Reading a nanobody interface on a Rieske domain protein from Cytophagales

The target is a Rieske domain-containing protein from Cytophagales, and the sequence used here may be only one domain of it. Rieske domains typically hold an iron-sulfur cluster and take part in electron transfer. The binder is a nanobody, a single antibody domain that meets its target mainly through three loops, CDR1, CDR2 and CDR3. Every structure and every outcome below comes from computation, and no experiment stands behind any of them.

Target sequence: MMRKSLFFMLLLGACSSDLSDEAIAPASFPDEVINLNLPAYNDLRTKGWMYINNIGVRGVILYHVPNTQEYYAFERNCTFQPYEACSTVEVHSSGLFMIDPCCSSQFDFSGNPMSAPAVTPLRRYDIGKAGDNTIIITDNIF
Starting nanobody: DVQLVESGGGLVQPGGSLRLSCAASESNFSLYSIAWYRQGPGEQRELVAVILNTDGTDYADSVKGRFTISRDNAKNMVYLLMSNLRPEDTAVYYCNRIKYGPWGQGTQVTVSS

Structure prediction before any mutation:
Amino acid sequence: MMRKSLFFMLLLGACSSDLSDEAIAPASFPDEVINLNLPAYNDLRTKGWMYINNIGVRGVILYHVPNTQEYYAFERNCTFQPYEACSTVEVHSSGLFMIDPCCSSQFDFSGNPMSAPAVTPLRRYDIGKAGDNTIIITDNIF
Amino acid sequence: DVQLVESGGGLVQPGGSLRLSCAASESNFSLYSIAWYRQGPGEQRELVAVILNTDGTDYADSVKGRFTISRDNAKNMVYLLMSNLRPEDTAVYYCNRIKYGPWGQGTQVTVSS
């Protein structure tokens, strides 16, 4: 949030929908190659999601879009107060949405906020494909 | 930033061969999967071949058995060896990191008698 003195509040006036969403640190990581047939990824098939904690700012939630061959990779750093040590998104125990337990913001599996206080979608990393059974999580933001 | 430069295109007769080169200036090139794409006249850009940072490869069905992708991480190079070229292989060829947005100028391959 932009912190404004009385004088600066007059200058900025905004706070407004335009404010900085770049609070989450940049992530740079090697391509994460995932062979969907390996036992390490069985949870993705059975639950529809899994954590990939060695990439991203605070880890990644890898999600299989039901009834498709599409996958989403969500950055786990919550978009509300992303600098707080606890601002880390997890899949709710119901399996139906993602939640930051620190601030109680909820996100659907398109990464869109479902409840306050977060108002910005989760960062998504782009996913490439190689052959029928290999996906690549890249550090390029979707 | 993309710092990838394509080269090695040219005019070739059907059945001929060309080797395309993809040069990277970034020292961390080995961290990334690199793909060759092509775009023919009036067509959408399509994936041709990919080489993973784990050295796995994959190819579009239309080029399997004719094209070979390889990499030399010490030289920051990726190559596409194209053999038994056909007129439908005529396109501008691009190399890029998988799912990276900025594109280079590409290199033209023209296959005609």
């Amino acid at each position: 949030m932009m912190r404004k003195s009385l004088f600066f509040m007059l200058l900025l006036g905004a706070c407004s929908s335009d404010l900085s969403d770049e609070a989450i640190a940049p992530a740079s990581f090697p391509d994460e190659v995932i062979n969907l047939n390996l036992p390490a990824y069985n949870d993705l098939r059975t639950k529809g999601w899994m954590y990939i904690n060695n990439i991203g700012v605070r880890g990644v939630i890898l999600y299989h879009v039901p009834n498709t061959q599409e996958y989403y990779a969500f950055e786990r750093n919550c978009t509300f107060q992303p600098y707080e040590a606890c601002s880390t998104v997890e899949v709710h125990s119901s399996g139906l949405f993602m939640i930051d337990p620190c601030c109680s913001s909820q996100f659907d599996f398109s990464g869109n906020p479902m409840s306050a206080p977060a108002v910005t979608p989760l960062r998504r990393y782009d996913i490439g494909k190689a052959g029928d059974n290999t996906i690549i999580i890249t550090d390029n933001i979707f | 930033d993309v710092q990838l430069v394509e080269s090695g295109g040219g005019l070739v007769q059907p059945g001929g061969s060309l080797r395309l080169s993809c040069a990277a200036s970034e020292s961390n090139f080995s961290l990334y999967s690199i793909a060759w794409y092509r775009q023919g006249p009036g067509e959408q850009r399509e994936l041709v071949a990919v080489i993973l940072n784990t050295d796995g490869t994959d190819y579009a069905d239309s080029v399997k058995g004719r094209f070979t992708i390889s990499r030399d991480n010490a030289k920051n190079m990726v190559y596409l060896l194209m053999s038994n070229l056909r007129p439908e292989d005529t396109a501008v060829y691009y190399c890029n990191r998988i799912k990276y947005g900025p594109w280079g100028q590409g290199t033209q391959v023209t296959v005609s008698s």

Residues are numbered sequentially along each chain, so the nanobody numbers do not follow an antibody scheme. The site on the target combines two kinds of surface. Strand residues V33, I127, G128, A130, G131 and I136 offer a mostly nonpolar patch, with K129 among them. Around it run loops carrying S28, F29, P30 and the acids D31, D126 and D139. In the starting model, binder L31 and S33 in CDR1 meet target P30 and D31. In CDR2, L52 and T54 lie against V33, N53 bonds to the backbone of D31, and D58 reaches A130 and G131. In CDR3, R97 forms a salt bridge with D139, and K99 rests on D126, I127 and G128. Each design below is compared with the parent sequence, meaning the best design so far.

The first design carries the mutations L31R in CDR1 and G101R in CDR3. Together they are predicted to be advantageous, and the design becomes the new parent sequence. L31 touches P30 and shares a backbone-to-backbone hydrogen bond with D31. R31 keeps both contacts and adds F29 and a hydrogen bond to S28. Residue 101 has no steady contact before or after. The longer, polar side chain at 31 probably helps, though the pair was not separated.

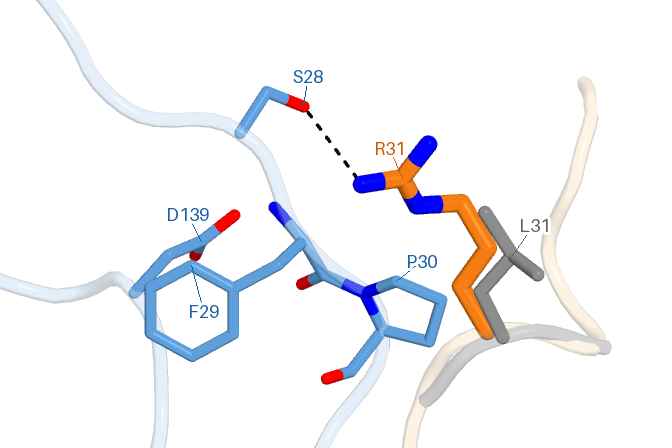
Mutation L31R, with the old side chain in gray, the new one in orange and target residues S28, F29, P30 and D139 in blue. Throughout, dashed lines are the polar contacts of just the one model drawn; the discussion ignores those that don't recur across predictions.

The next design adds Y32R in CDR1 and K99A in CDR3. It is a better predicted binder again and becomes the parent sequence. Y32 only grazes D31, whereas R32 forms salt bridges with D31 and D139 and a hydrogen bond to the backbone of F29. A99 keeps D126 but gives up K99's contacts with I127, G128 and N140, while I98 gains A130. Some CDR2 contacts disappear as well. Positive charge between two acids is a likely benefit, but the share owed to K99A is unknown.

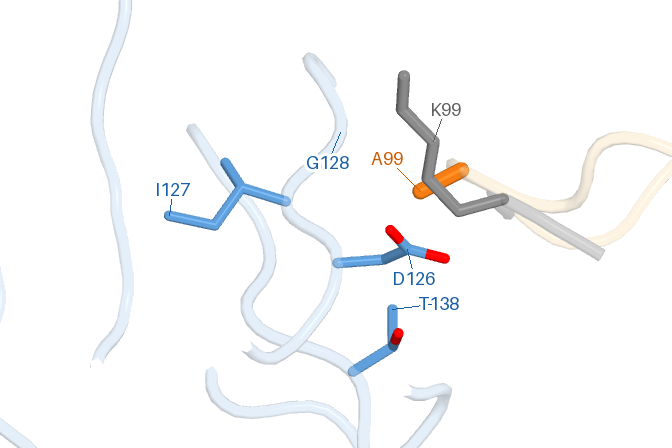
Mutation K99A beside target residues D126, I127, G128 and T138.

On this parent, R31D in CDR1 is combined with L52W in CDR2. Computed binding goes down by a large margin, and the parent sequence stays. R31 had been touching S28, F29, P30 and D31, and L52 had been resting on V33. The model of the variant is too uncertain to show what replaces those contacts. An acid at 31 would sit close to the target's own D31, so repulsion may contribute.

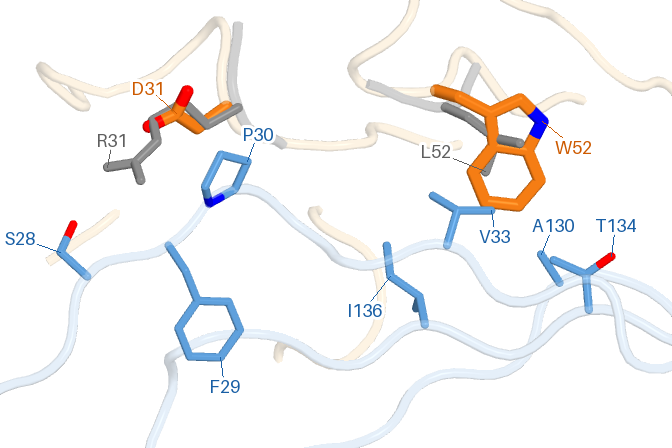
Mutations R31D and L52W near target residues S28, F29, P30, V33, A130, T134 and I136.

The mutations R31L and T54L come next, in CDR1 and CDR2. The design is predicted to bind worse than the parent sequence, which is kept. L31 holds P30 and the backbone bond to D31 but loses F29 and the hydrogen bonds to S28. T54 had only a slight touch on V33, and L54 has no steady contact at all. Leucine cannot form the side-chain hydrogen bonds that arginine can, which probably accounts for part of the loss.

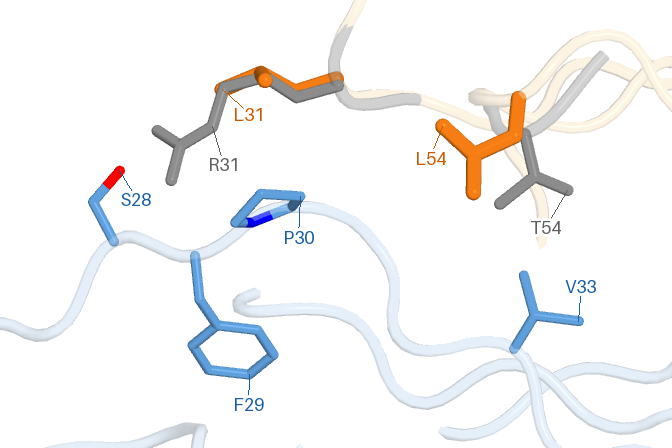
Mutations R31L and T54L near target residues S28, F29, P30 and V33.

R31M in CDR1 is now paired with R101Y in CDR3. The pair is predicted to be strongly damaging and is not carried forward. M31 still covers F29 and P30 and keeps the backbone bond to D31, but its bonds to S28 are gone. In the parent sequence R101 forms a salt bridge with D126, while Y101 merely brushes N140. L52 gains I136 as I98 loses A130. The loss of two positive charges near an acidic rim is a plausible cause.

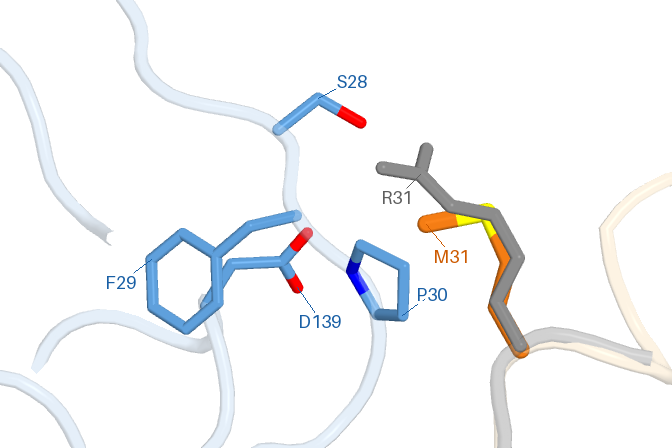
Mutation R31M near target residues S28, F29, P30 and D139.

Another design changes S33H in CDR1 and V50L in CDR2. It is a far poorer predicted binder, so the parent sequence remains. S33 donates nothing from its side chain in the parent model; its contact is a backbone hydrogen bond to D31. V50 lies against A130. No reliable arrangement of the variant emerges, so its contacts cannot be read. Both new side chains are larger, and crowding is a possible reason.

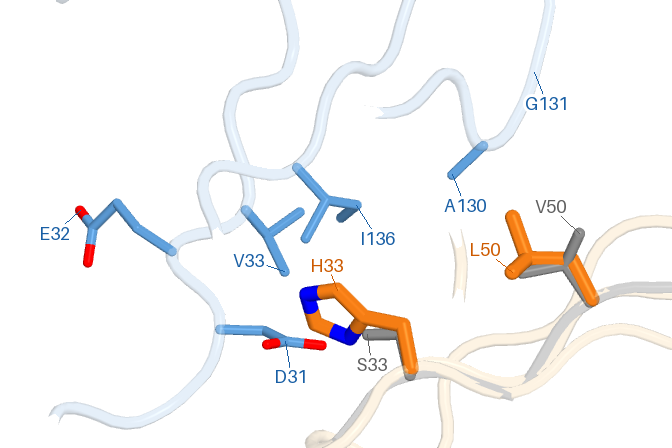
Mutations S33H and V50L laid onto the earlier design's pose, near target residues D31, E32, V33, A130, G131 and I136.

R32D in CDR1 and T54D in CDR2 are then tried together. Computed binding falls sharply, and the design is set aside. R32 had bridged D31 and D139 and bonded to the backbone of F29, while T54 had grazed V33. The variant has no trustworthy pose. Still, replacing a positive charge with a negative one between two target acids should favor repulsion over attraction.

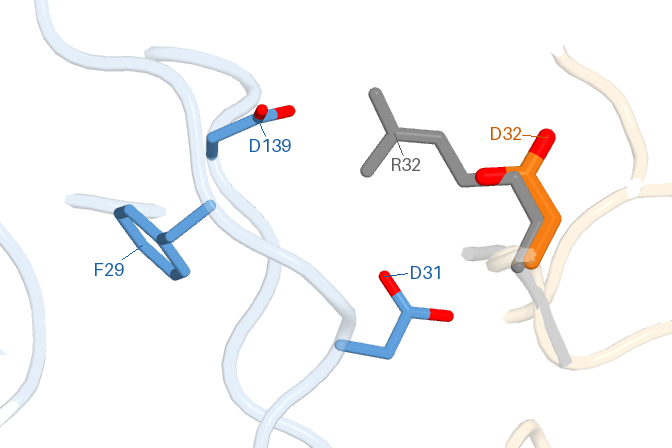
Mutation R32D laid onto the earlier design's pose, near target residues F29, D31 and D139.

The following design holds V50M in CDR2 and R101L in CDR3. It is predicted to bind much worse, and the parent sequence stands. M50 still lies against A130, as V50 did. L101 has no steady contact, so the salt bridge with D126 is lost. I98 also leaves A130, while L52 picks up I136. The missing charge at 101 is the clearest difference, although the mutation at 50 may matter too.

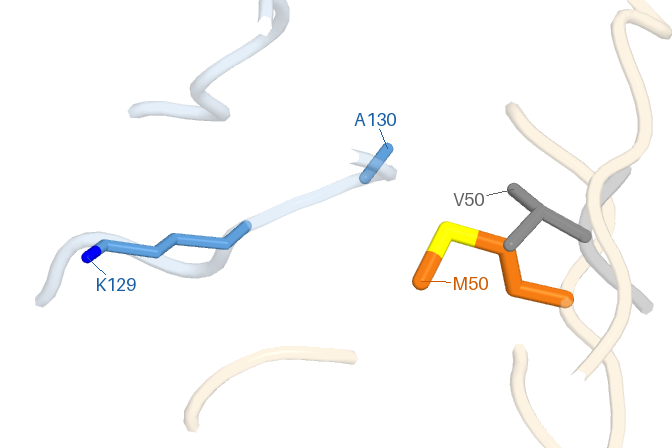
Mutation V50M near target residues K129 and A130.

S33D in CDR1 is joined by D58V in CDR2. The outcome is predicted to be badly damaging, and neither mutation is kept. S33 had its backbone bond to D31, and D58 had only a loose touch on A130 and G131. The variant's interface cannot be modelled with confidence. Placing an acid at 33, next to target D31, probably introduces repulsion, while the effect of D58V remains open.

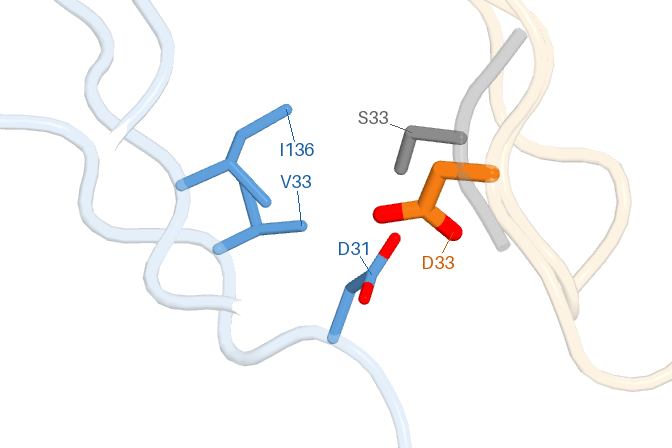
Mutation S33D near target residues D31, V33 and I136.

A further design combines N53L in CDR2 with I98V in CDR3. It is a poorer predicted binder than the parent sequence, which is retained. The side chain of N53 bonds to the backbone of D31; L53 instead lies against P30 and D31. I98 covers G128, A130 and I136, and the shorter V98 reaches only G128 and I136. One polar bond and one nonpolar contact are thus lost, and either could lie behind the decline.

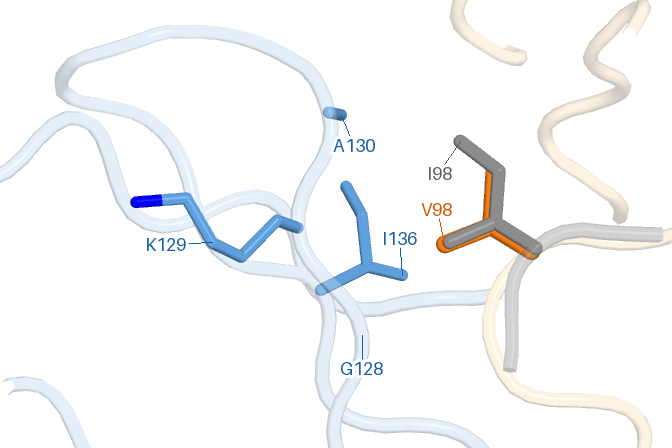
Mutation I98V near target residues G128, K129, A130 and I136.

R32H in CDR1 and L52V in CDR2 form the next pair. They are predicted to be highly unfavorable together, and the parent sequence is unchanged. H32 keeps just a faint touch on D31, without the salt bridges to D31 and D139 or the bond to F29. V52 still meets V33, but I98 loses A130. Histidine is shorter than arginine and often uncharged, which fits the lost bridges.

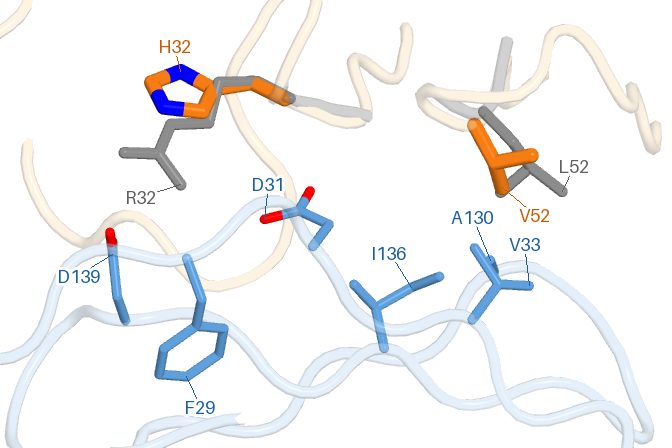
Mutations L52V and R32H near target residues F29, D31, V33, A130, I136 and D139.

Two CDR3 mutations follow, R97L and R101E. Computed binding drops a long way, and the design is not adopted. R97 had paired with D139 and R101 with D126. Neither L97 nor E101 makes a steady contact, and I98 withdraws from A130. Removing one positive charge and reversing another beside target acids is a likely explanation for the pair.

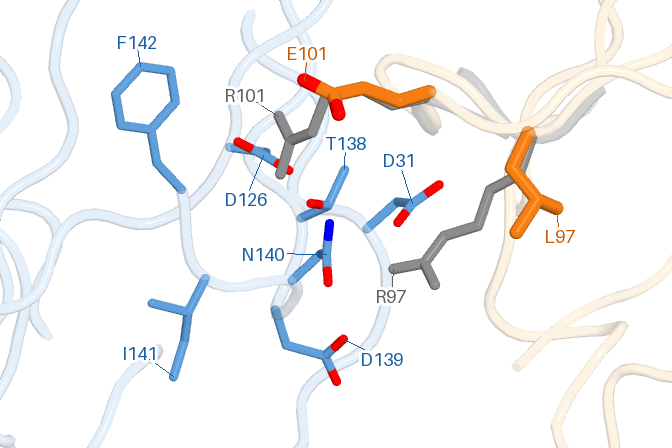
Mutations R97L and R101E near target residues D31, D126, T138, D139, N140, I141 and F142.

The next design has R32K in CDR1 and A99V in CDR3. It is predicted to bind far worse than the parent sequence, despite keeping the charge at 32 and adding contacts at 99. K32 retains the bridge to D139 but not the one to D31 or the bond to F29. V99 touches D126, I127 and T138, where A99 touches D126 alone. Meanwhile R97 and R101 lose their salt bridges. The extra nonpolar contact apparently does not repay the lost polar ones.

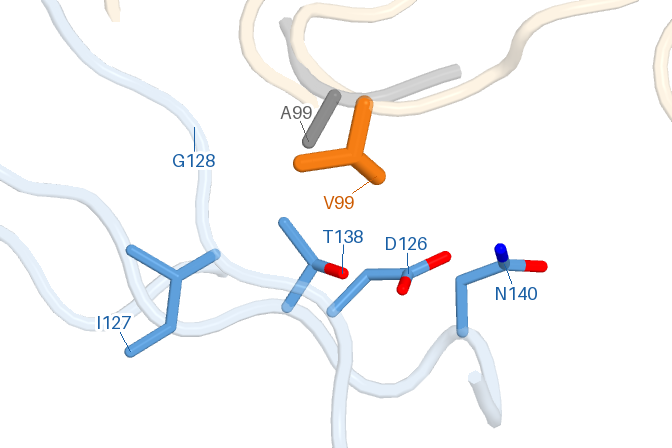
Mutation A99V near target residues D126, I127, G128, T138 and N140.

S33F in CDR1 now accompanies I98V in CDR3. The design is predicted to be severely damaged, so the parent sequence continues. S33 had bonded to D31 through its backbone, and I98 had covered G128, A130 and I136. No dependable pose is available for the variant. Phenylalanine is much bulkier than serine, so crowding at 33 is possible, but the contacts cannot confirm it.

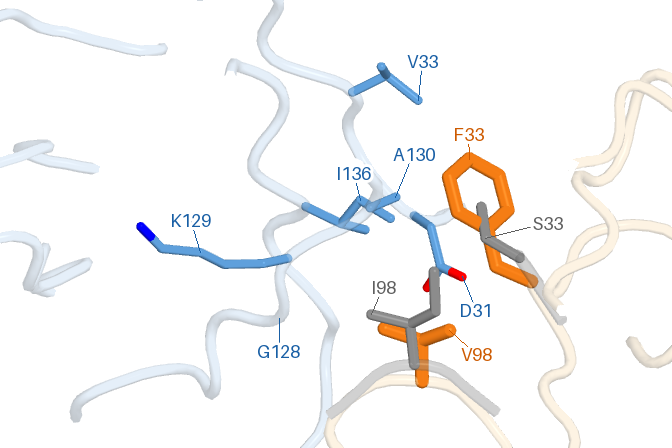
Mutations I98V and S33F near target residues D31, V33, G128, K129, A130 and I136.

The same two positions change again, to S33Q and I98F. This design too is a far poorer predicted binder and is dropped. The parent contacts at stake are the same: the backbone bond from S33 to D31, and I98's cover over G128, A130 and I136. The variant's pose is again unreliable. Both replacements are larger than the originals, so a poor fit is a reasonable but unproven reading.

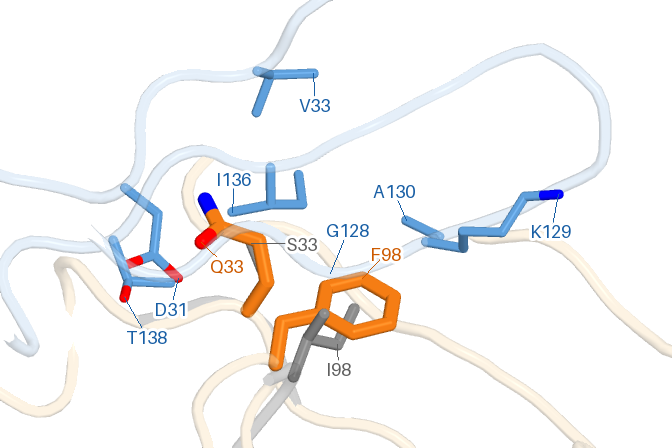
Mutations I98F and S33Q laid onto the earlier design's pose, near target residues D31, V33, G128, K129, A130, I136 and T138.

Glycine then enters twice, as R31G in CDR1 and R101G in CDR3. The design is predicted to bind worse, and the parent sequence is kept. G31 preserves the backbone bond to D31 but has no side chain to reach S28, F29 or P30. G101 loses the bridge to D126, and R32 lets go of D31. L52 gains I136 and D58 gains the backbone of G131, which does not seem to compensate.

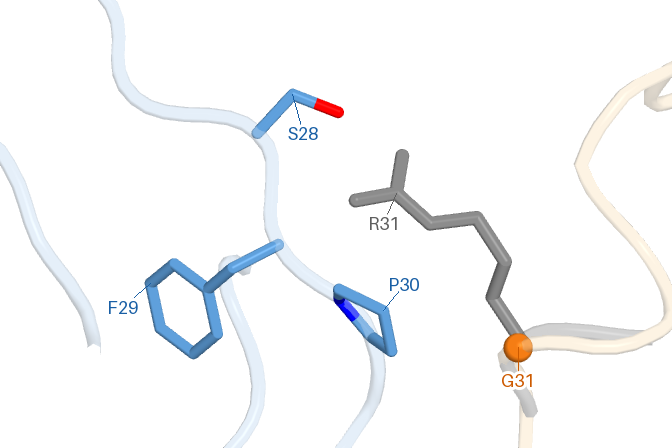
Mutation R31G near target residues S28, F29 and P30.

I34L in CDR1 and D55G in CDR2 are the next mutations. The pair is predicted to be advantageous and becomes the new parent sequence. Neither position has a steady target contact before or after. The model even loses R32's bond to the backbone of F29 and R97's bridge to D139. The contacts therefore do not explain the gain, and neither mutation can claim it alone.

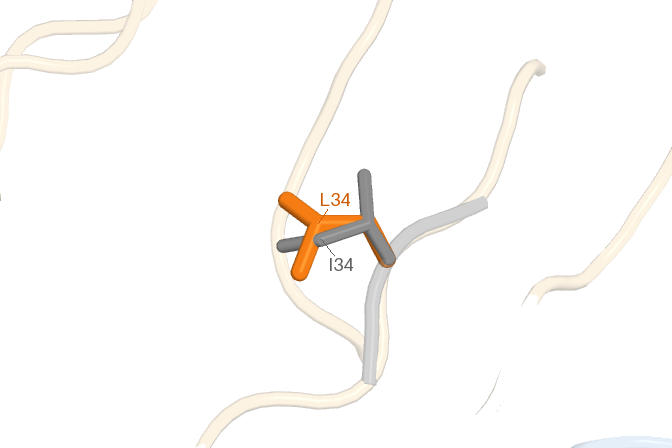
Mutation I34L, which has no target residue close enough to be drawn.

On this updated parent, N53D in CDR2 is combined with R97H in CDR3. Computed binding goes down greatly, and the parent sequence is left as it is. N53 had bonded to the backbone of D31, while R97 had only light contact with T138, D139 and N140. The variant gives no firm pose. An added acid near D31 and a weaker positive charge near D139 both run against the target's charge, which may explain the fall.

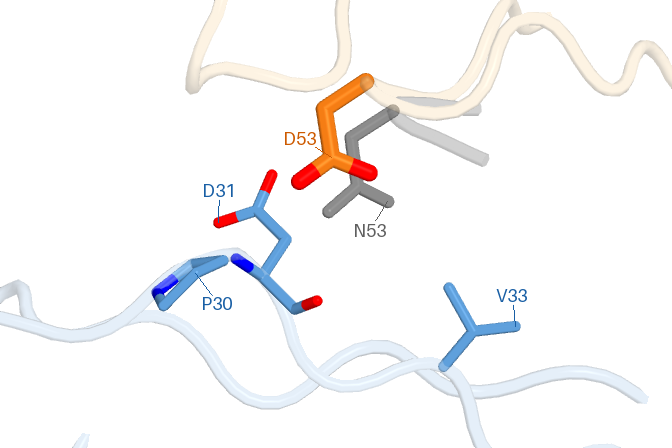
Mutation N53D near target residues P30, D31 and V33.

The overall best is therefore the design with L31R, Y32R, I34L, D55G, K99A and G101R, predicted to bind far better than the starting nanobody.

Final nanobody: DVQLVESGGGLVQPGGSLRLSCAASESNFSRRSLAWYRQGPGEQRELVAVILNTGGTDYADSVKGRFTISRDNAKNMVYLLMSNLRPEDTAVYYCNRIAYRPWGQGTQVTVSS

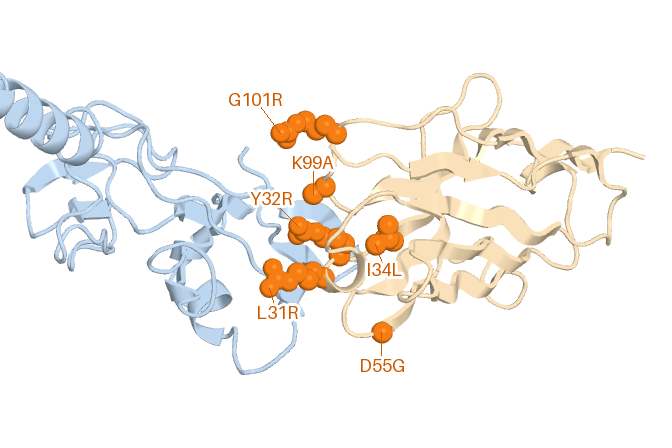
The whole final complex, with the target in pale blue, the binder in pale orange and the side chains that differ from the start as orange spheres.

What the predictions favor on this target is a positively charged rim around a small, closely fitted nonpolar center. Almost all the evidence comes from paired mutations, so each lesson is a tendency and not an isolated effect.

The rim answers the target's acids. At binder position 31, arginine reaches S28 and P30, and every design replacing it with leucine, methionine, glycine or aspartate is predicted to be worse. At 32, arginine bridges D31 and D139; aspartate, histidine and even lysine appear in much poorer designs. At 101, arginine pairs with D126, and tyrosine, leucine, glutamate and glycine all accompany losses. R97 contributes less steadily, since its bridge to D139 is absent from the final model, yet designs with leucine or histidine there fare badly.

The center calls for fit. Position 33 seems to want a small serine whose backbone bonds to D31, as designs with histidine, aspartate, phenylalanine or glutamine all fall far behind. V50 against A130, L52 against V33, and I98 against G128, A130 and I136 are nonpolar contacts, and designs with either larger or smaller side chains at 52 and 98 do worse, as do those with larger ones at 50. N53 suits the backbone of D31 better than leucine or aspartate appears to. At 99, alanine sits in the best design, and valine's added contacts come with a loss.

The things to avoid are acids facing D31, D126 or D139, loss of the arginines, and bulk at 33. The gain from I34L and D55G is a reminder that positions away from the interface can matter in ways the contacts do not show.